User: The target is 1-(5-phosphoribosyl)-5-[(5-phosphoribosylamino)methylideneamino] imidazole-4-carboxamide isomerase from Elusimicrobium minutum: MIIFPAIDILDGKCVRLFKGDFNKTTVYENDPVKTAKDFESQGSKYLHIVDLDGAKNPLNRQSEIIKRIALETELNIQTGGGIRSEEQIKDYLDNGVSSVIVGSMAAVEPEKAKGWIKTFGKERIVLSLDVNIVNNEPFVAAYGWQGSSGKNLFDLINGYTLQGLRVLCTDISRDGALQGPNIDLYKNVLNKCPGVELQASGGVAGLNDLIKLKETGVHGVIVGKALYERKFTLREALSI

The starting binder is a nanobody: EVQLVESGGGLVQAGGSLRLSCVASGISIKNAQIAWYRQPPGNERDWVATILNDRIAYADSVKGRFTVSRDNAKNTLYLQMNSLEPEDTATYYCWDKFLRIWGQGTLVTVSS

Computed backbone of the complex, before any changes:
Amino acid sequence: MIIFPAIDILDGKCVRLFKGDFNKTTVYENDPVKTAKDFESQGSKYLHIVDLDGAKNPLNRQSEIIKRIALETELNIQTGGGIRSEEQIKDYLDNGVSSVIVGSMAAVEPEKAKGWIKTFGKERIVLSLDVNIVNNEPFVAAYGWQGSSGKNLFDLINGYTLQGLRVLCTDISRDGALQGPNIDLYKNVLNKCPGVELQASGGVAGLNDLIKLKETGVHGVIVGKALYERKFTLREALSI
Amino acid sequence: EVQLVESGGGLVQAGGSLRLSCVASGISIKNAQIAWYRQPPGNERDWVATILNDRIAYADSVKGRFTVSRDNAKNTLYLQMNSLEPEDTATYYCWDKFLRIWGQGTLVTVSS
Repeated sequence: MIIFPAIDILDGKCVRLFKGDFNKTTVYENDPVKTAKDFESQGSKYLHIVDLDGAKNPLNRQSEIIKRIALETELNIQTGGGIRSEEQIKDYLDNGVSSVIVGSMAAVEPEKAKGWIKTFGKERIVLSLDVNIVNNEPFVAAYGWQGSSGKNLFDLINGYTLQGLRVLCTDISRDGALQGPNIDLYKNVLNKCPGVELQASGGVAGLNDLIKLKETGVHGVIVGKALYERKFTLREALSI
Repeated sequence: EVQLVESGGGLVQAGGSLRLSCVASGISIKNAQIAWYRQPPGNERDWVATILNDRIAYADSVKGRFTVSRDNAKNTLYLQMNSLEPEDTATYYCWDKFLRIWGQGTLVTVSS
């Protein structure tokens, strides 16, 4: 299981949002490049970056900071936030980013996302599918979590070619909450969508949560708030 | 087969200069992201410089003293190292970020 330490970028700084709320922002570091190098020095080979400026408004993307991290580290970077075009994906991939995360487009315009997977390869595209649990069913959110796509998670994933499909799934209710991950969600995705390379996100509060996630067979886990709030060290997480 | 081969290391006195070469085979260096790293004796690898297209970045410790250049016709990346100090003593590696391959390294020893 790959551990992805997370950097969220807003106004050029490392931040965390509580459940995606831009009015509930905590600043942890003024320099995202410094944070990335610190994660590398602790032994990480992977980095997850969310451009919250780009997610809010694609014209305000912080792409230069992300490209600088790619130039100055050996990290395998996956990044997203406001990706709307093939040109934006190509720009990141040509500038040392390993994979590009496609969010709302994966749910709203799946044929376009499939085209990008065909063009760049499945290893270069991560579909970010964030869910609300309604009556015990996962529904994919859209529009920066401000609305619903109306689509069931499993039906949406099964609309793609599954073998080696890279999927990042966040339970919105657990993001930034330190309440434990939704283990059953990830078990159900792996059972109902065989062949996907699943990344879990949201709710990790301790090393035991990472052990439970590893037992589900997820390919990776995004770890953010627990690292910044020092519930465990990145070195400890990488040892799981 | 893709290979990166470093050369040009050696013993030099403090204040001296060396030019390292990284010869690529099996890939074109023109569009590659290639970095120089160095590993001082008994220490971790440190980033030195990276070139990607027209973008070049340097570590603060070498800025103004080291220069990266490339010769596309020879498929070769260069590291010109000036004003060398004993702290620059290390094995120098070139590294391709996309393919994640390392060269074998070339040893630079700076004596006082």

Where do they meet?

Reply: Numbering sequentially along each chain, the nanobody covers the target's helical Ala70 and Leu71, the following loop, and the region around Asn95. Structures and outcomes here are computed, not measured, with each verdict resting on a predicted interface.

User: With this as the parent sequence, what does T50Q/K97L do?

Reply: It is predicted to impair binding severely. In the parent, binder Thr50 in CDR2 hydrogen-bonds to the target backbone at Leu71, and Lys97 in CDR3 does so at Ala70 and Thr73. Leucine's side chain cannot donate such bonds, a plausible cost, but the candidate has no reliable placement to inspect.

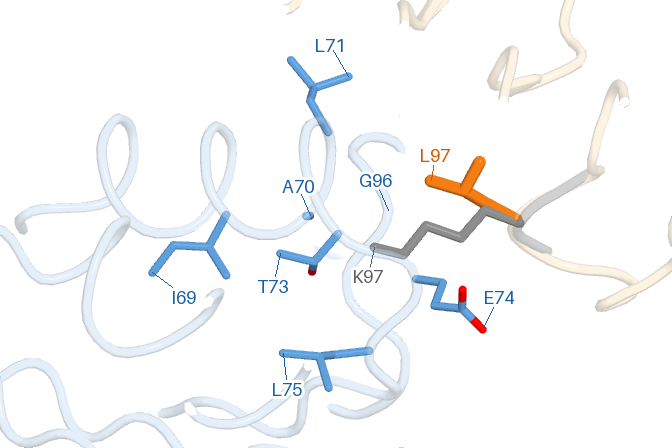
K97L overlaid on the parent's pose near target Ala70 and Thr73, with the old side chain gray, the new orange and target residues blue. Each close-up shows one of several predicted models, with close polar atoms joined by dashes; the text counts only contacts that most of the models share.

User: And Q33Y/K97Q?

Reply: The calculation strongly disfavors it. Binder Gln33 in CDR1 normally bonds to target Ala70's backbone and rests against Leu71. Tyrosine may be too bulky there, and glutamine lacks lysine's charge and reach, though the new contacts are uncertain.

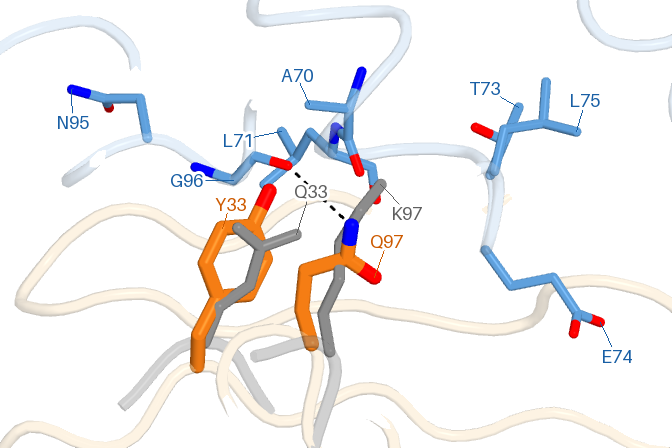
Q33Y/K97Q beside target Ala70, Leu71 and Thr73.

User: What about K97T/F98Q?

Reply: This is expected to hurt greatly. The binder gives up Lys97's backbone bonds and Phe98's ring against target Arg124, and no dependable pose emerges. Either loss could matter.

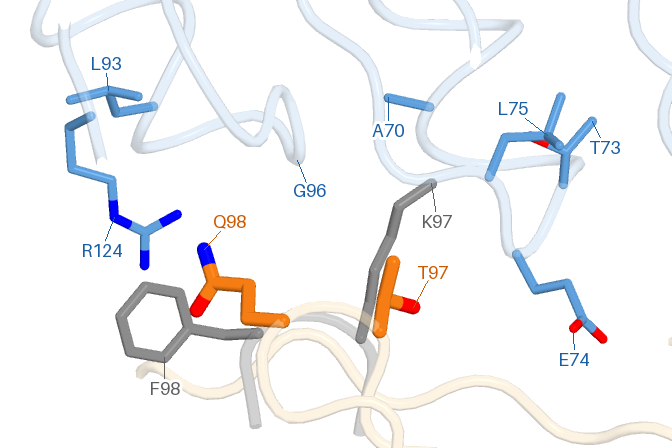
K97T/F98Q near target Ala70, Gly96 and Arg124.

User: How does Q33Y/K97I fare?

Reply: Predicted binding is much worse, with no clear docking. Isoleucine cannot replace the amine that bonds to the target backbone. These candidates together suggest binder Lys97 matters, although none changes it alone.

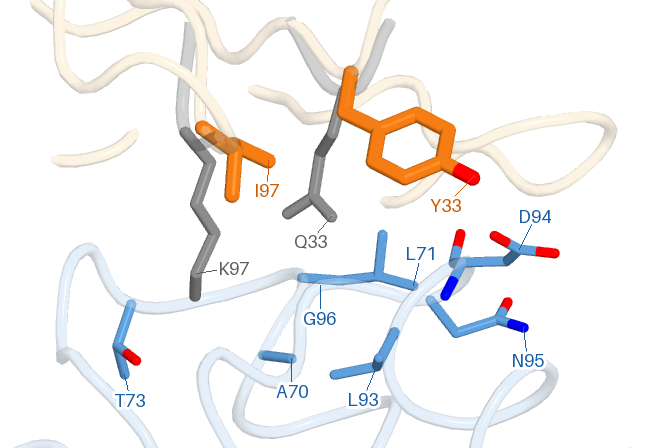
Q33Y/K97I overlaid on the parent's pose near target Ala70, Leu71 and Gly96.

User: What happens with N53L/R100I?

Reply: It is expected to hurt. Binder Asn53 in CDR2 only grazes target Asp94, whereas Arg100 in CDR3 hydrogen-bonds to target Asn76 and the Glu74 backbone. Losing those bonds is a possible cause, but the candidate's position is unresolved.

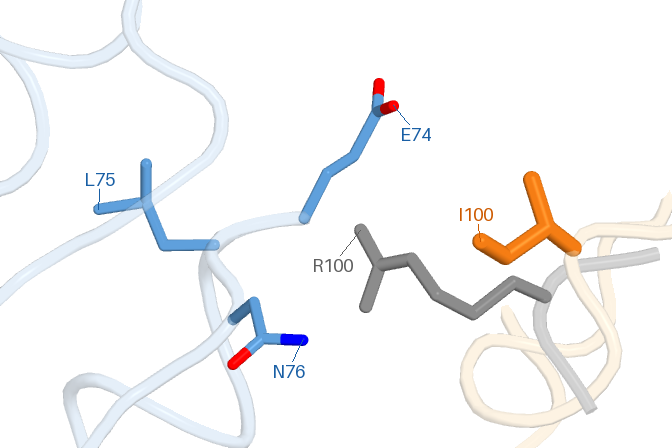
R100I beside target Glu74, Leu75 and Asn76.

User: And N53H/R100F?

Reply: The calculation disfavors this pair and cannot place it reliably. Phenylalanine at binder position 100 might lie against target Asn76, but offers none of arginine's hydrogen bond donors.

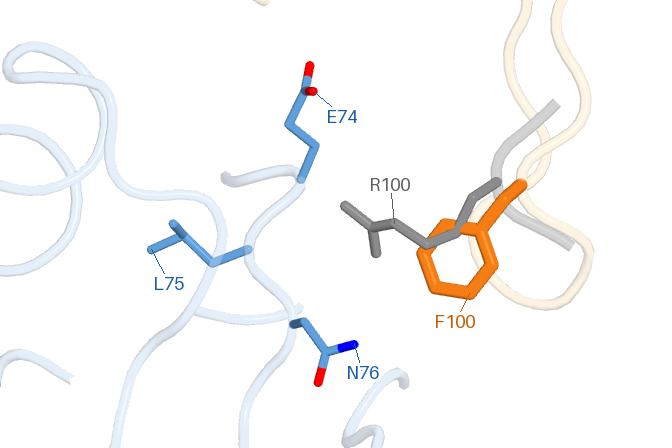
R100F near target Glu74 and Asn76.

User: What about N53Q/R100Y?

Reply: It is predicted to impair binding, and its contacts are uncertain. Both new side chains can hydrogen-bond, so that ability alone seems insufficient. Arginine's shape or charge may better suit the loop around target Glu74.

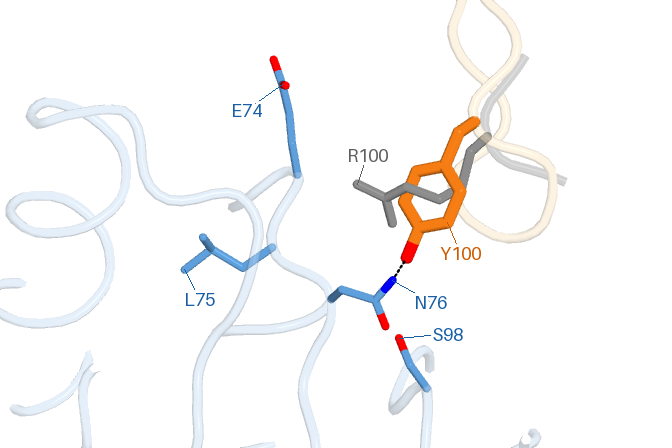
R100Y with target Glu74, Asn76 and Ser98.

User: What does A32R/L52N do?

Reply: It is predicted to improve binding and becomes the parent sequence. In CDR2, binder Leu52 lay against target Asn95; Asn52 instead hydrogen-bonds to the Asp94 backbone. Binder Arg32 in CDR1, like the alanine before it, has no consistent partner, and Lys97 stops resting on target Ala70. An amide pairing with exposed backbone could explain the gain, but neither substitution is isolated.

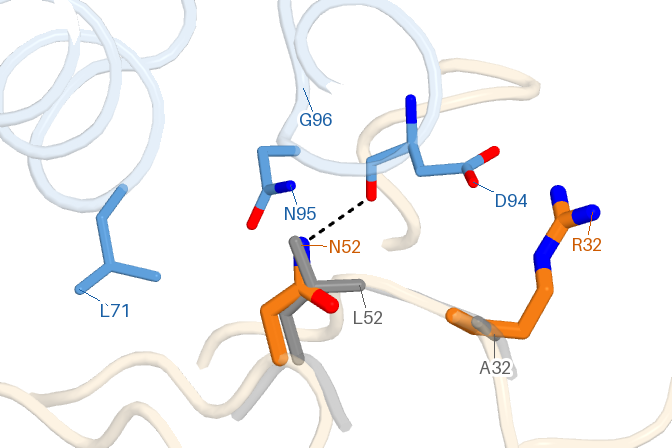
A32R/L52N with target Leu71, Asp94 and Asn95.

User: From that parent, how does N52L/F98P fare?

Reply: Predicted binding is essentially unchanged, so the parent stays. Binder Leu52 trades the backbone bond for packing against target Leu71 and Asn95. Pro98 loses the contacts that Phe98 makes in this parent with target Asp94 and Gly96. The contacts don't clearly explain the even result.

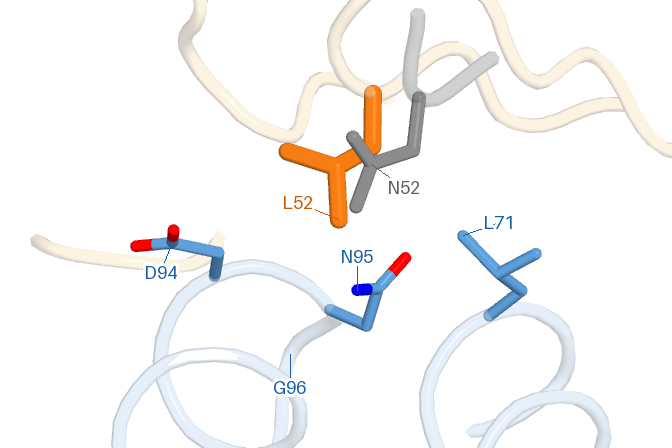
N52L beside target Leu71, Asp94 and Asn95.

User: And F98I/R100L?

Reply: It is strongly disfavored by the calculation, leaving no trustworthy pose. The binder loses its ring against target Asp94 and Gly96, plus arginine's bonds to Glu74 and Asn76. Branched hydrocarbons probably cannot cover both roles.

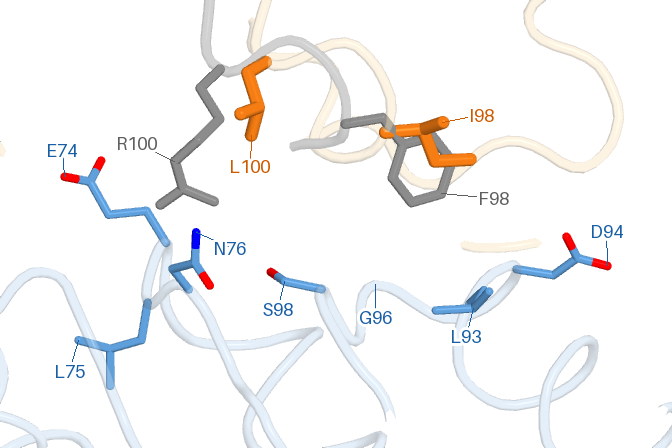
F98I/R100L near target Glu74, Asn76, Asp94 and Gly96.

User: What about T50R/F98H?

Reply: This is expected to hurt badly. Arginine may crowd the spot where the binder's compact Thr50 meets target Leu71, while histidine makes binder position 98 more polar. Without a settled pose, both explanations are tentative.

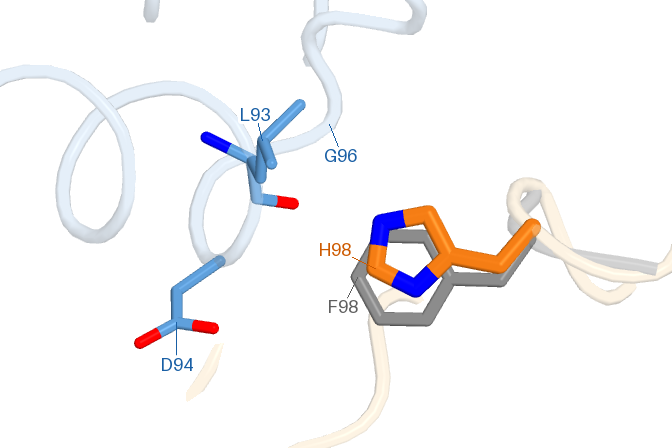
F98H overlaid on the parent's pose by target Leu93, Asp94 and Gly96.

User: How does R55M/W95H do?

Reply: The prediction is a large loss of binding. Binder Arg55 in CDR2 forms a salt bridge with target Glu64 and touches Leu71, while binder Trp95 in CDR3 lies against target Glu74. Methionine removes the charge and histidine shrinks the ring; either might contribute, but the new arrangement is unclear.

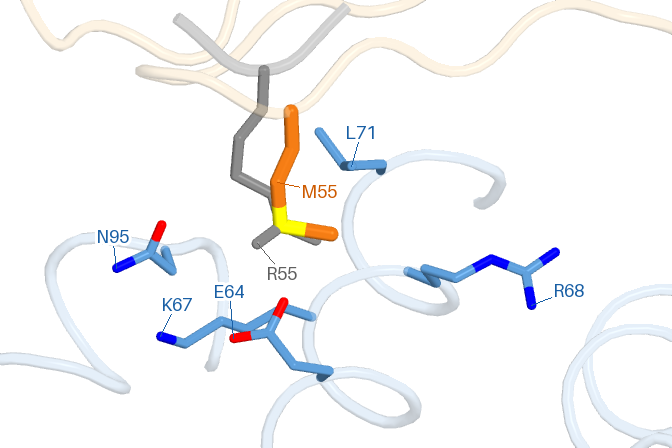
R55M beside target Glu64, Lys67 and Leu71.

User: And Q33S/N52L?

Reply: The calculation heavily disfavors it. Binder Ser33 loses glutamine's hold on target Ala70 and Leu71. Leu52 swaps the bond to target Asp94 for contact with Leu71 and Asn95, and binder Lys97 again rests on Ala70. Since N52L was tolerated alongside F98P, serine's short reach is the likelier problem.

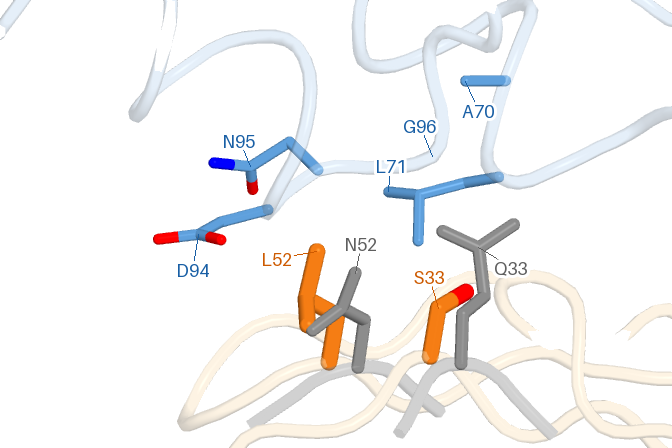
Q33S/N52L near target Ala70, Leu71 and Asp94.

User: What happens with D54V/R55G?

Reply: It is predicted to improve binding greatly and becomes the parent sequence. In CDR2, binder Asp54 had no stable contact, but Val54 nestles against target Glu64 and Lys67, and its backbone bonds to Arg68. Binder Gly55 gives up the Glu64 salt bridge and only brushes target Leu71.

The pose shifts too. Binder Asn31's backbone now bonds to target Asn95, and binder Arg32 forms a salt bridge with Asp94, though near the target's like-charged Lys90. Binder Gln33 and Trp47 stop resting on target Leu71 and Glu72, respectively, and binder Thr50 loses its backbone bond. Valine may suit the hydrocarbon stems of the charged target residues while glycine lets the loop resettle, but their effects cannot be separated.

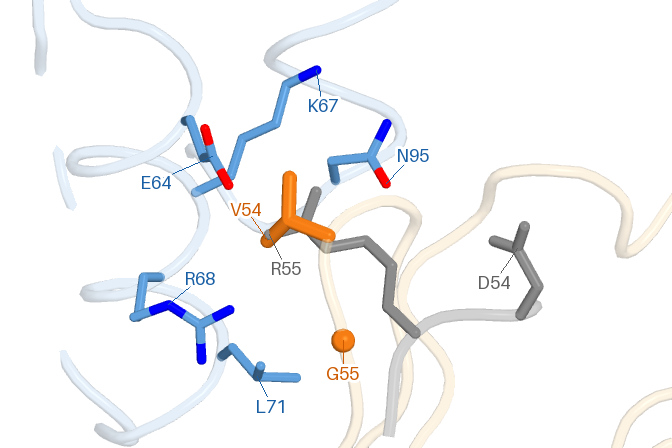
D54V/R55G with target Glu64, Lys67, Arg68 and Leu71.

User: From there, what does N52E/R100L do?

Reply: It is expected to hurt severely. In this parent, binder Asn52 bonds to the target backbone at Lys67 and Asn95, and binder Arg100 pairs with target Glu123, despite nearby Arg124. Glutamate lacks the amide's donor and leucine lacks the charge, which may explain why no convincing pose appears.

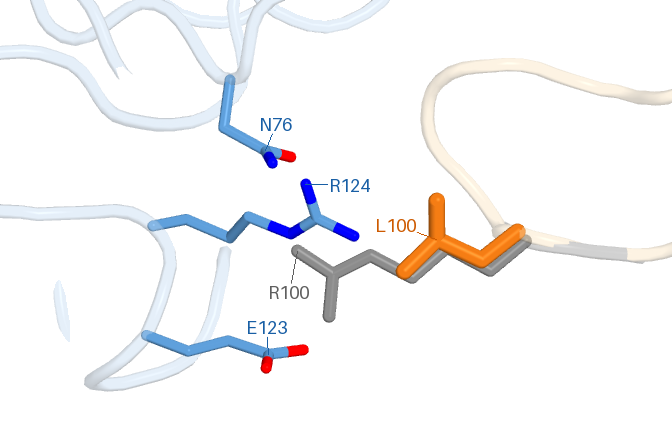
R100L overlaid on the parent's pose near target Glu123 and Arg124.

User: And N52L/N53R?

Reply: Predicted binding falls sharply, and the placement is uncertain. Leucine forfeits binder Asn52's bonds, while arginine replaces an Asn53 that now bonds to target Lys67 and Asp91. A long positive side chain may fit poorly beside Lys67, and the earlier tolerance of leucine may not survive the shifted pose.

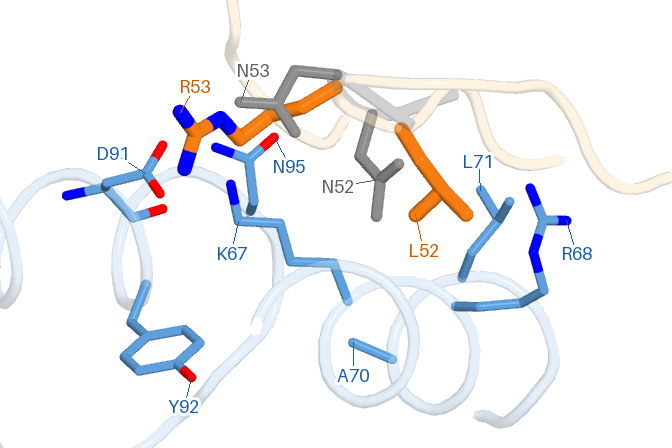
N52L/N53R overlaid on the parent's pose by target Lys67, Asp91 and Asn95.

User: Which design is best overall?

Reply: The one carrying A32R/L52N/D54V/R55G, predicted to bind far better than the start, with a confidently modelled interface: EVQLVESGGGLVQAGGSLRLSCVASGISIKNRQIAWYRQPPGNERDWVATINNVGIAYADSVKGRFTVSRDNAKNTLYLQMNSLEPEDTATYYCWDKFLRIWGQGTLVTVSS

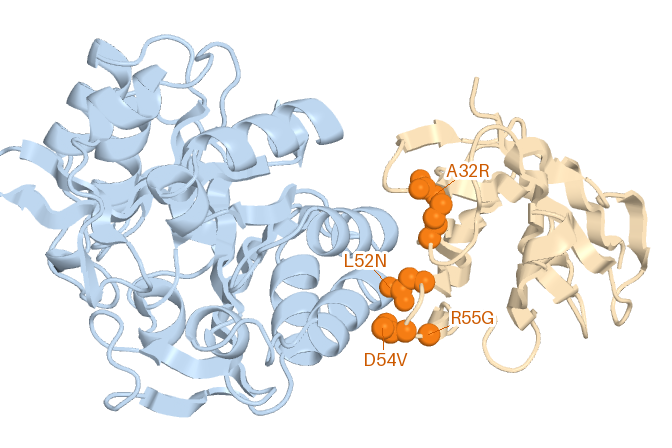
The whole complex, with the target pale blue, the binder pale orange and the side chains changed by A32R/L52N/D54V/R55G as orange spheres.

User: What does this target want from a binder?

Reply: The predictions favor hydrogen bond donors that reach its backbone: binder Gln33 to target Ala70, Asn52 to Lys67 and Asn95, and Lys97 to Leu75 and Gly96 in the final pose. In CDR2, they also favor a small amide at 53 and valine at 54 paired with glycine at 55. Binder Thr50 supplies compact packing against target Leu71, and binder Phe98 a ring against Leu93 and Arg124. Arginines at binder positions 32 and 100 meet the target's acidic Asp94 and Glu123.

They argue against replacing binder Gln33, Lys97 or Arg100, enlarging Thr50, or charging positions 52 and 53. Every candidate pairs its substitutions, so these preferences for single positions remain inferences.